# Substitutions in an antibody Fv designed against a DUF7147 protein

Target, a DUF7147 domain-containing protein from Bacillales: MDTQRFIELGEGFGDVFELCELIRTNRSRICRAFILEKDAAEEAVSLAVALFPAGGGHFMPVYICREGIRAGSARQRMFTDALDEAGAGPVTLKVRPSSVFGSPEEYYRHLTGVLRANRLLPAPELMLRARRQMPPL

Starting Fv, heavy (H:) and light (L:) chains, each numbered sequentially: VH: EVQLQESGPSLVKPSQTLSLTCSVTGDIGIFDLWNWIRKFPGNKLEYMGYITFRGYTKYNPSLKSRISITRDTSKNQYYLQLNSVTTEDTATYYCAREGESNYLDYWGQGTTLTVSS VL: DVLMTQTPLSLPVSLGDQASISCRSSQSSEEYGGKNNFEWYLQKPGQSPKLLIYKISNRFSGVPDRFSGSGSGTDFTLKISRVEAEDLGVYYCFQIGRHTDTFGAGTKLELK

This is the structural model for those sequences.
Amino acid sequence: MDTQRFIELGEGFGDVFELCELIRTNRSRICRAFILEKDAAEEAVSLAVALFPAGGGHFMPVYICREGIRAGSARQRMFTDALDEAGAGPVTLKVRPSSVFGSPEEYYRHLTGVLRANRLLPAPELMLRARRQMPPL
Amino acid sequence: EVQLQESGPSLVKPSQTLSLTCSVTGDIGIFDLWNWIRKFPGNKLEYMGYITFRGYTKYNPSLKSRISITRDTSKNQYYLQLNSVTTEDTATYYCAREGESNYLDYWGQGTTLTVSS
Amino acid sequence: DVLMTQTPLSLPVSLGDQASISCRSSQSSEEYGGKNNFEWYLQKPGQSPKLLIYKISNRFSGVPDRFSGSGSGTDFTLKISRVEAEDLGVYYCFQIGRHTDTFGAGTKLELK
């Protein structure tokens, strides 16, 4: 069971307004924000914010504007300015582009693994869940 | 292409509010930032702030108690208000577009506003 | 607060001279909002400022190749290989910052 779930915004064209609104309205839930550098030669980035689960929630949403964003663009500036207003800042990482993966689900499993391995997202609480084993459905 | 033009009064008395309009024509992107900059006598430039298409603003902290930037997207107009002005607010005021890159590629002609009794 | 120190404030030249203008920022260009957010503007008498250089070293469309920008971190330089009469005016550096964007104080390029 994954504790993170990527949620794409902007119908594939980086609707940063929605991402910025999520940042502004969820300040206390911000776990981590990311600038994901996909290709040094292409100046493309993805922008993401991971939020702690909502009250009673079972997963950490990771809202992402995956495509259509150039590094050093007005859209990237809107994102960093919204984070700064919220008292947060992004972590920048180089990542593989989504085009080398067979599906969005495969890509987001890869991103989850990379971010957990770098200790930028929490790992699953498997020991706690084992002690409080979920009922069968 | 985009064209910008500032308009408003050329004279305001101390303690009043200055109000300027930036009128924009041409191809406008919804992710563009609409910036205000002023030039003082002696050629010093000061960045004042921006507004987005959705109405979100960022202001220079030195001005944030007095400044308001607003817009009317149906008219493609962006408005600057600066409250409680003094003679130190005498300047030429510019609006400028910030587009796909974080640079100011289109500027208005500027409008000179004098604060004097 | 970002401190931007631009030098010199006045640069008298003869036509054909090489000119060099420097800016130093208290905030690294790599610390906020994306790398390389550093620009140069020229304001000629009676005109609005115009972009010359963006992202440290890229010439804006229509800018002659006698203009070049360089630098990294906190130190940046604009060079003009051979000054022409149309180059006279006030040059400003500009950096996107955490709390606000900051112009340098300006360098007036003028004839001796």

All structures and binding effects here came from computation, not experiment.

## Step 1: L:K35V

Taken on its own, L:K35V appeared binding-neutral in the prediction. In CDR-L1, L:Lys35 had only grazed Glu37 (unprefixed residues are the target's), whereas valine packed against Gly72. One minor contact apparently replaced another, and the starting design remained the baseline, the best design so far.

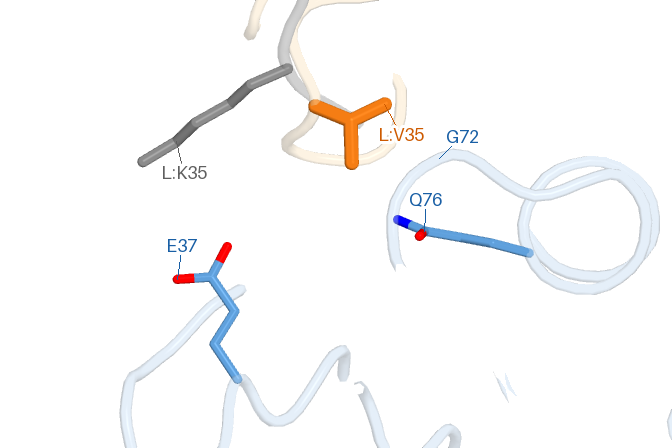
L:K35V near Glu37, Gly72 and Gln76, with the old side chain gray, the new one orange and target residues blue. Only one of the repeated predictions is pictured each time, with dashes for its possible hydrogen bonds; the text follows the consensus of the predictions, so the two can differ.

## Step 2: H:Y50I

The H:Y50I variant was predicted to bind far less strongly than the baseline. In CDR-H2, H:Tyr50 had packed against Arg77 and hydrogen-bonded to Asp81. Isoleucine offers neither a flat ring nor a hydroxyl, which may explain why no reliable complex emerged.

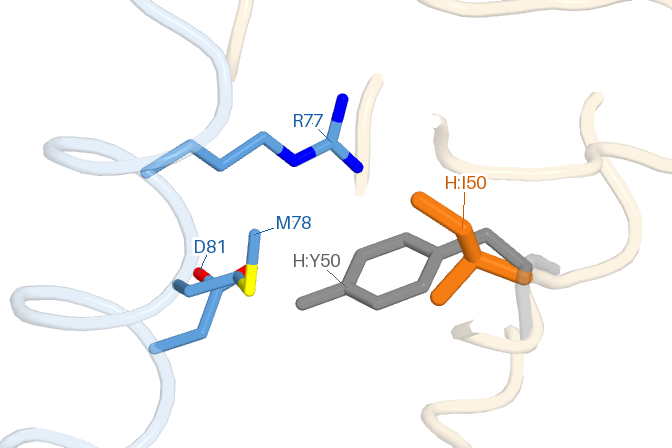
H:Y50I overlaid on the baseline pose, with Arg77, Met78 and Asp81.

## Step 3: H:F31S + H:R54Y + H:S101T

Relative to the baseline, H:F31S + H:R54Y + H:S101T greatly weakened the predicted association. H:Phe31 in CDR-H1 had packed against Phe17, Arg75 and Met78, and H:Arg54 against Phe17, while H:Ser101 merely brushed Gly72 and Ser73. Losing the phenyl ring was a plausible cause, but the variant's placement was uncertain and no substitution was isolated.

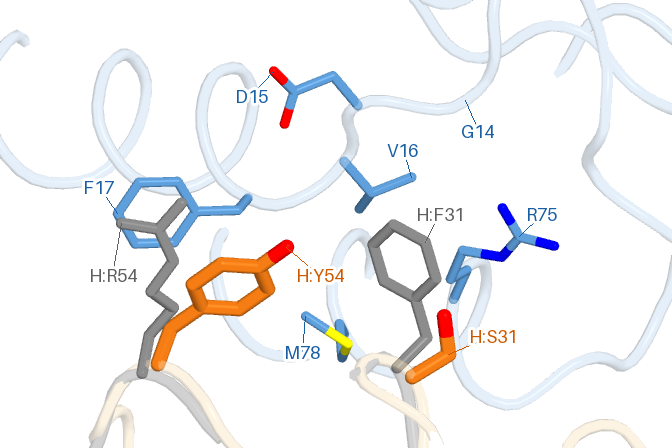
H:F31S and H:R54Y near Phe17, Arg75 and Met78.

## Step 4: H:Y50H + H:N102S + L:Y32H

With H:Y50H + H:N102S + L:Y32H, the binder was expected to bind less avidly. H:His50 scarcely reached Arg77 and Asp81. In CDR-H3, H:Ser102 kept a hydrogen bond to the Gly72 backbone but lost asparagine's bond to Ala74. In CDR-L1, L:His32 still packed against Thr80 and Asp84 but lacked tyrosine's hydrogen bonds to Asp81 and the Thr80 backbone. Together, the shorter side chains probably thinned the polar network.

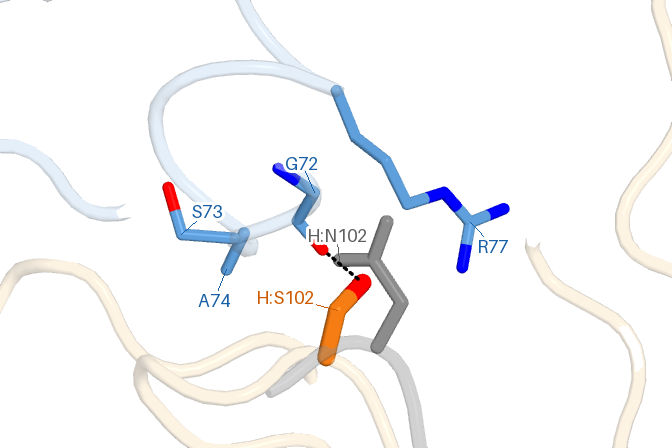
H:N102S with Gly72, Ser73, Ala74 and Arg77.

## Step 5: H:F31Y + H:Y56K + H:G99L

Taken together, H:F31Y + H:Y56K + H:G99L appeared strongly to disfavor predicted binding. No dependable pose was obtained. Tyrosine conserved the ring at H:31, but lysine put a positive charge where H:Tyr56 had packed against Arg24, and leucine added bulk where H:Gly99 lay near Ala74. Repulsion or crowding could have been responsible.

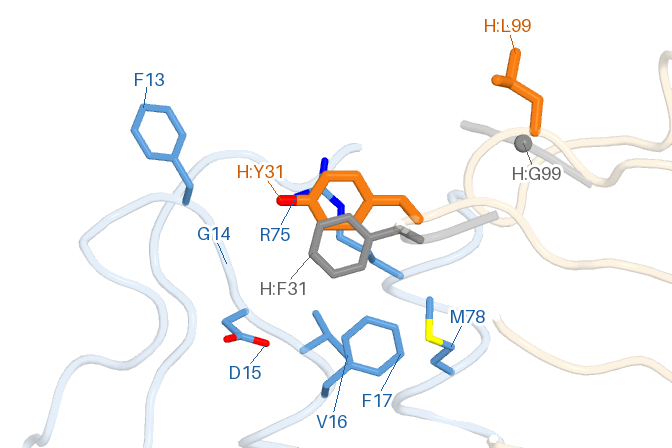
H:F31Y and H:G99L overlaid on the baseline pose, with Phe17, Arg75 and Met78.

## Step 6: H:F31P

The H:F31P variant bound much less strongly than the baseline in the model, and its position was unresolved. Proline removed the aromatic ring lying against Phe17, Arg75 and Met78, and may also have distorted the loop.

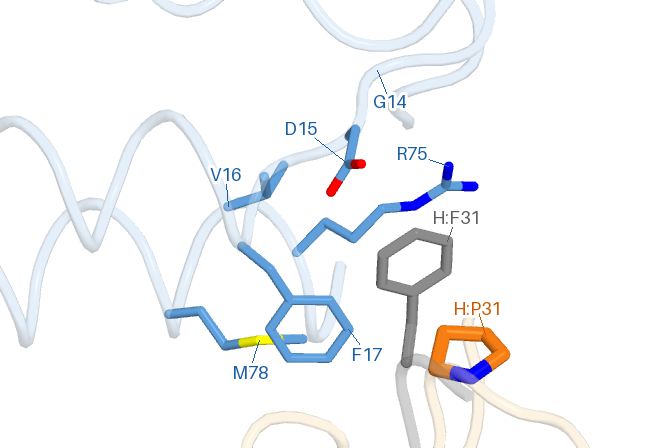
H:F31P overlaid on the baseline pose, with Phe17, Arg75 and Met78.

## Step 7: H:Y50M + L:G33D

Relative to the baseline, H:Y50M + L:G33D sharply weakened the computed association. Methionine could not reproduce tyrosine's hydrogen bond to Asp81, and aspartate added charge where the L:Gly33 backbone had bonded to Gln76. Without a trustworthy structure, this step could not separate the two effects.

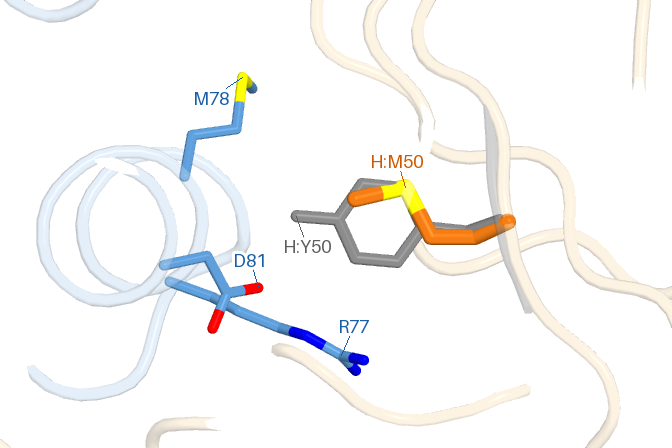
H:Y50M overlaid on the baseline pose, with Arg77, Met78 and Asp81.

## Step 8: H:F31M + H:L33F + L:Y32L

With H:F31M + H:L33F + L:Y32L, the binder was predicted to bind far less avidly. Two contacting rings were removed, along with the L:Tyr32 hydroxyl, and a new ring was placed where H:Leu33 had fitted against Ala74, Arg77 and Met78. No convincing complex formed, suggesting that hydrophobic character alone was insufficient.

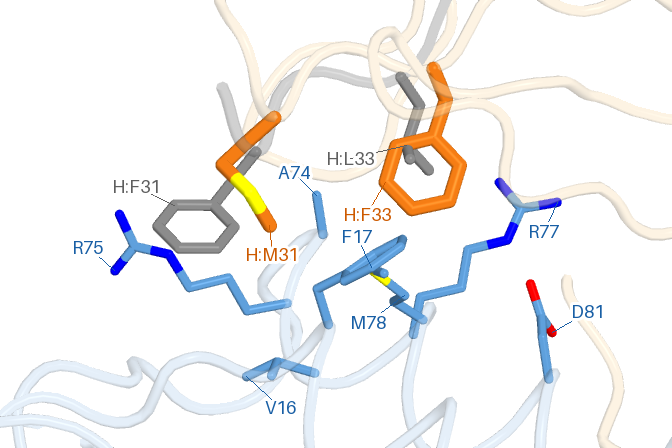
H:F31M and H:L33F near Phe17, Ala74, Arg77 and Met78.

## Step 9: L:R98F

Taken on its own, L:R98F appeared highly unfavorable to modelled binding. L:Arg98 in CDR-L3 had formed a salt bridge with Asp84. Phenylalanine cannot pair with a carboxylate, a likely reason the variant had no well-defined pose.

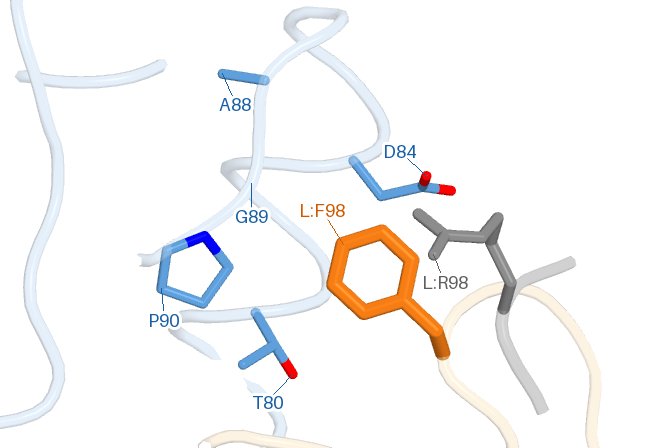
L:R98F overlaid on the baseline pose, with Thr80 and Asp84.

## Step 10: H:Y50P + H:T52S + L:Y32R

The H:Y50P + H:T52S + L:Y32R variant was computed to bind far less strongly than the baseline. Both tyrosines that bonded to Asp81 were replaced, and H:Thr52, which had packed against Phe17 and Met78, lost its methyl group. The arginine, although opposite in charge to Asp81 and Asp84, evidently did not compensate, and the docking was unreliable.

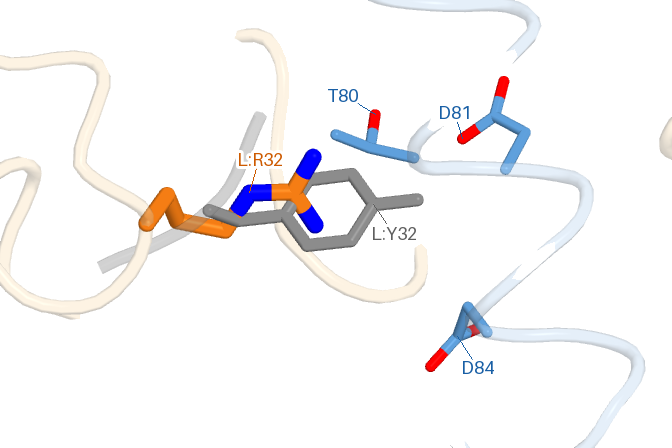
L:Y32R overlaid on the baseline pose, with Thr80, Asp81 and Asp84.

## Step 11: H:L33I

Relative to the baseline, H:L33I severely weakened the predicted association, leaving no credible pose. Isoleucine matches leucine in size but branches nearer the backbone, so the fit against Ala74, Arg77 and Met78 probably depended on shape.

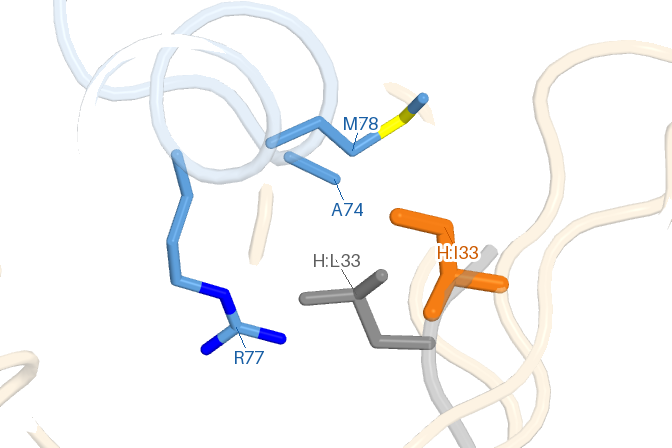
H:L33I with Ala74, Arg77 and Met78.

## Step 12: H:R54W

With H:R54W, the binder was expected to bind much less avidly. Arginine had packed against Phe17, an arrangement that can benefit from cation–π attraction. The rigid, uncharged indole may have fitted poorly, although the model was too uncertain to show this.

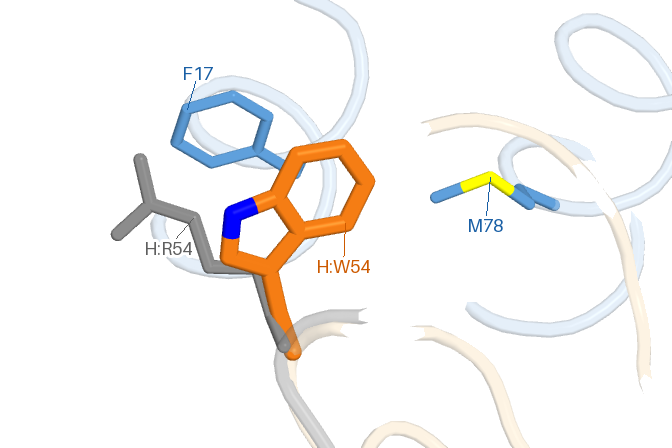
H:R54W with Phe17 and Met78.

## Step 13: H:Y50M

Taken on its own, H:Y50M appeared strongly to disfavor binding in the model, again without a settled pose. It was therefore sufficient for a loss like that of step 7, leaving the effect of L:G33D unknown. Like isoleucine, methionine lacked the ring and hydroxyl that had engaged Arg77 and Asp81.

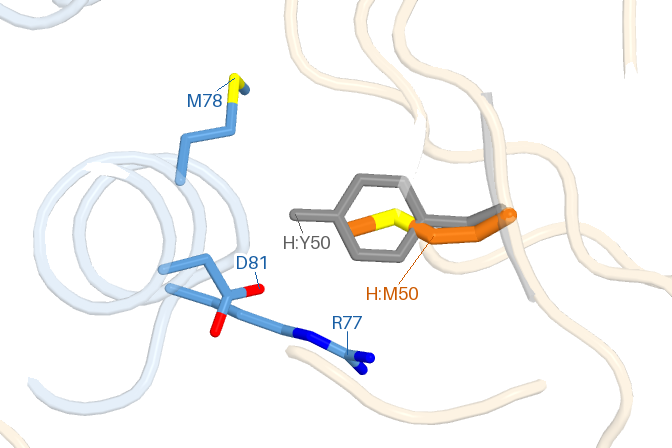
H:Y50M overlaid on the baseline pose, with Arg77, Met78 and Asp81.

## Step 14: H:T52D

The H:T52D variant was predicted to bind more strongly than the baseline, and replaced it. Aspartate made only marginal contact with Phe17 and Met78, against which threonine had packed. H:Ile30 gained packing on Phe17, while H:Phe31 lost Met78 and H:Leu33 lost Arg77. These contacts did not readily explain the improvement.

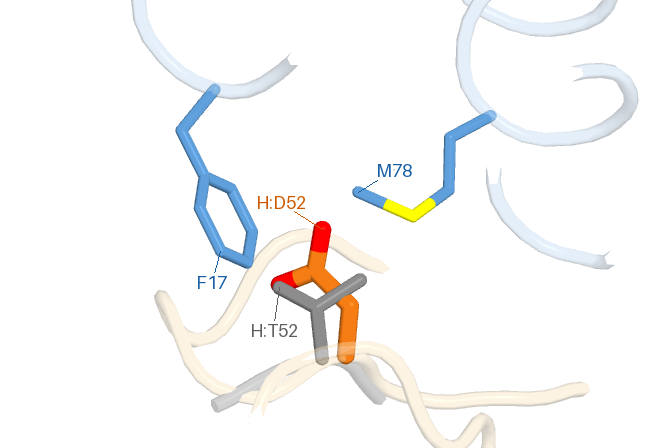
H:T52D with Phe17 and Met78.

## Step 15: H:E98A + L:H99R

Relative to the new baseline, H:E98A + L:H99R strengthened the predicted association, and both substitutions were carried forward. Alanine gave up the packing and salt bridge between H:Glu98 and Arg77. In CDR-L3, L:Arg99 formed a salt bridge with Asp84, which histidine had hardly reached.

H:Phe31 and H:Asp52 also packed against Met78, and H:Tyr56 bonded to Glu21, though H:Phe31 lost packing on Asp15 and H:Asn102 on Gly72. The gains presumably outweighed the losses, but neither substitution could be credited alone.

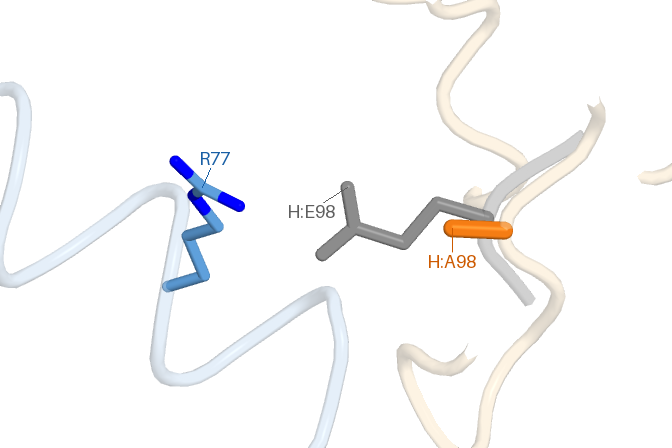
H:E98A with Arg77.

## Step 16: H:F31Y + L:S29V + L:G33L

With H:F31Y + L:S29V + L:G33L, the binder was expected to bind more avidly still, and all three were retained. H:Tyr31 preserved the packing against Phe17, Arg75 and Met78, suggesting that the loss in step 5 arose from the accompanying substitutions or the earlier background. Neither serine nor valine at L:29 made persistent target contact.

L:Gly33 had only skimmed the target in this baseline, whereas leucine packed against Arg77 and Thr80 and bonded to Gln76 through its backbone. Nearby, L:Tyr32 gained a bond to the Asp81 backbone, while L:Lys55 lost its bond to Ala71. Leucine's added packing was a plausible but unisolated contributor.

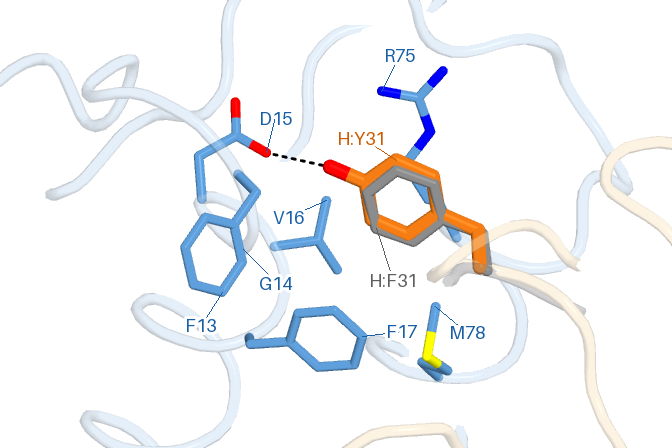
H:F31Y with Phe17, Arg75 and Met78.

## The final design

The best design combined H:F31Y + H:T52D + H:E98A + L:S29V + L:G33L + L:H99R. It had a confidently modelled interface and was predicted to bind far better than the starting Fv.

Final sequence: VH: EVQLQESGPSLVKPSQTLSLTCSVTGDIGIYDLWNWIRKFPGNKLEYMGYIDFRGYTKYNPSLKSRISITRDTSKNQYYLQLNSVTTEDTATYYCARAGESNYLDYWGQGTTLTVSS VL: DVLMTQTPLSLPVSLGDQASISCRSSQSVEEYLGKNNFEWYLQKPGQSPKLLIYKISNRFSGVPDRFSGSGSGTDFTLKISRVEAEDLGVYYCFQIGRRTDTFGAGTKLELK

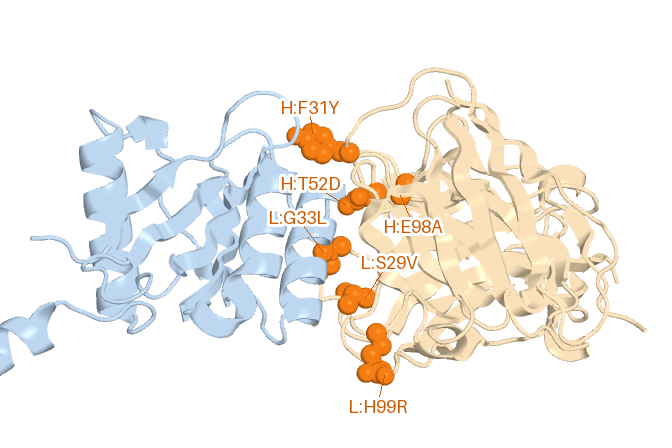
The final complex, with the target pale blue, the binder pale orange and substituted side chains as orange spheres.

## What the target wants from a binder

The predictions favored close packing around Phe17, Ala74, Arg75 and Met78: an aromatic ring at H:31, leucine at H:33 and arginine at H:54. Aspartate was preferred to threonine at H:52, for unclear reasons.

Along the helical face bearing Arg77, Thr80, Asp81 and Asp84, they favored side chains that both packed and made polar bonds. Tyrosine suited H:50 and, on evidence from combined substitutions only, L:32. In the final model, H:Lys58 paired with Asp81, L:Arg98 with Asp84 and L:Asp101 with Arg77, while L:Leu33 added packing and H:Asn102 held the Gly72 backbone.

The changes to avoid, by these predictions, were aliphatic residues at H:50, proline at H:31, isoleucine at H:33, tryptophan at H:54 and phenylalanine in place of the charge at L:98.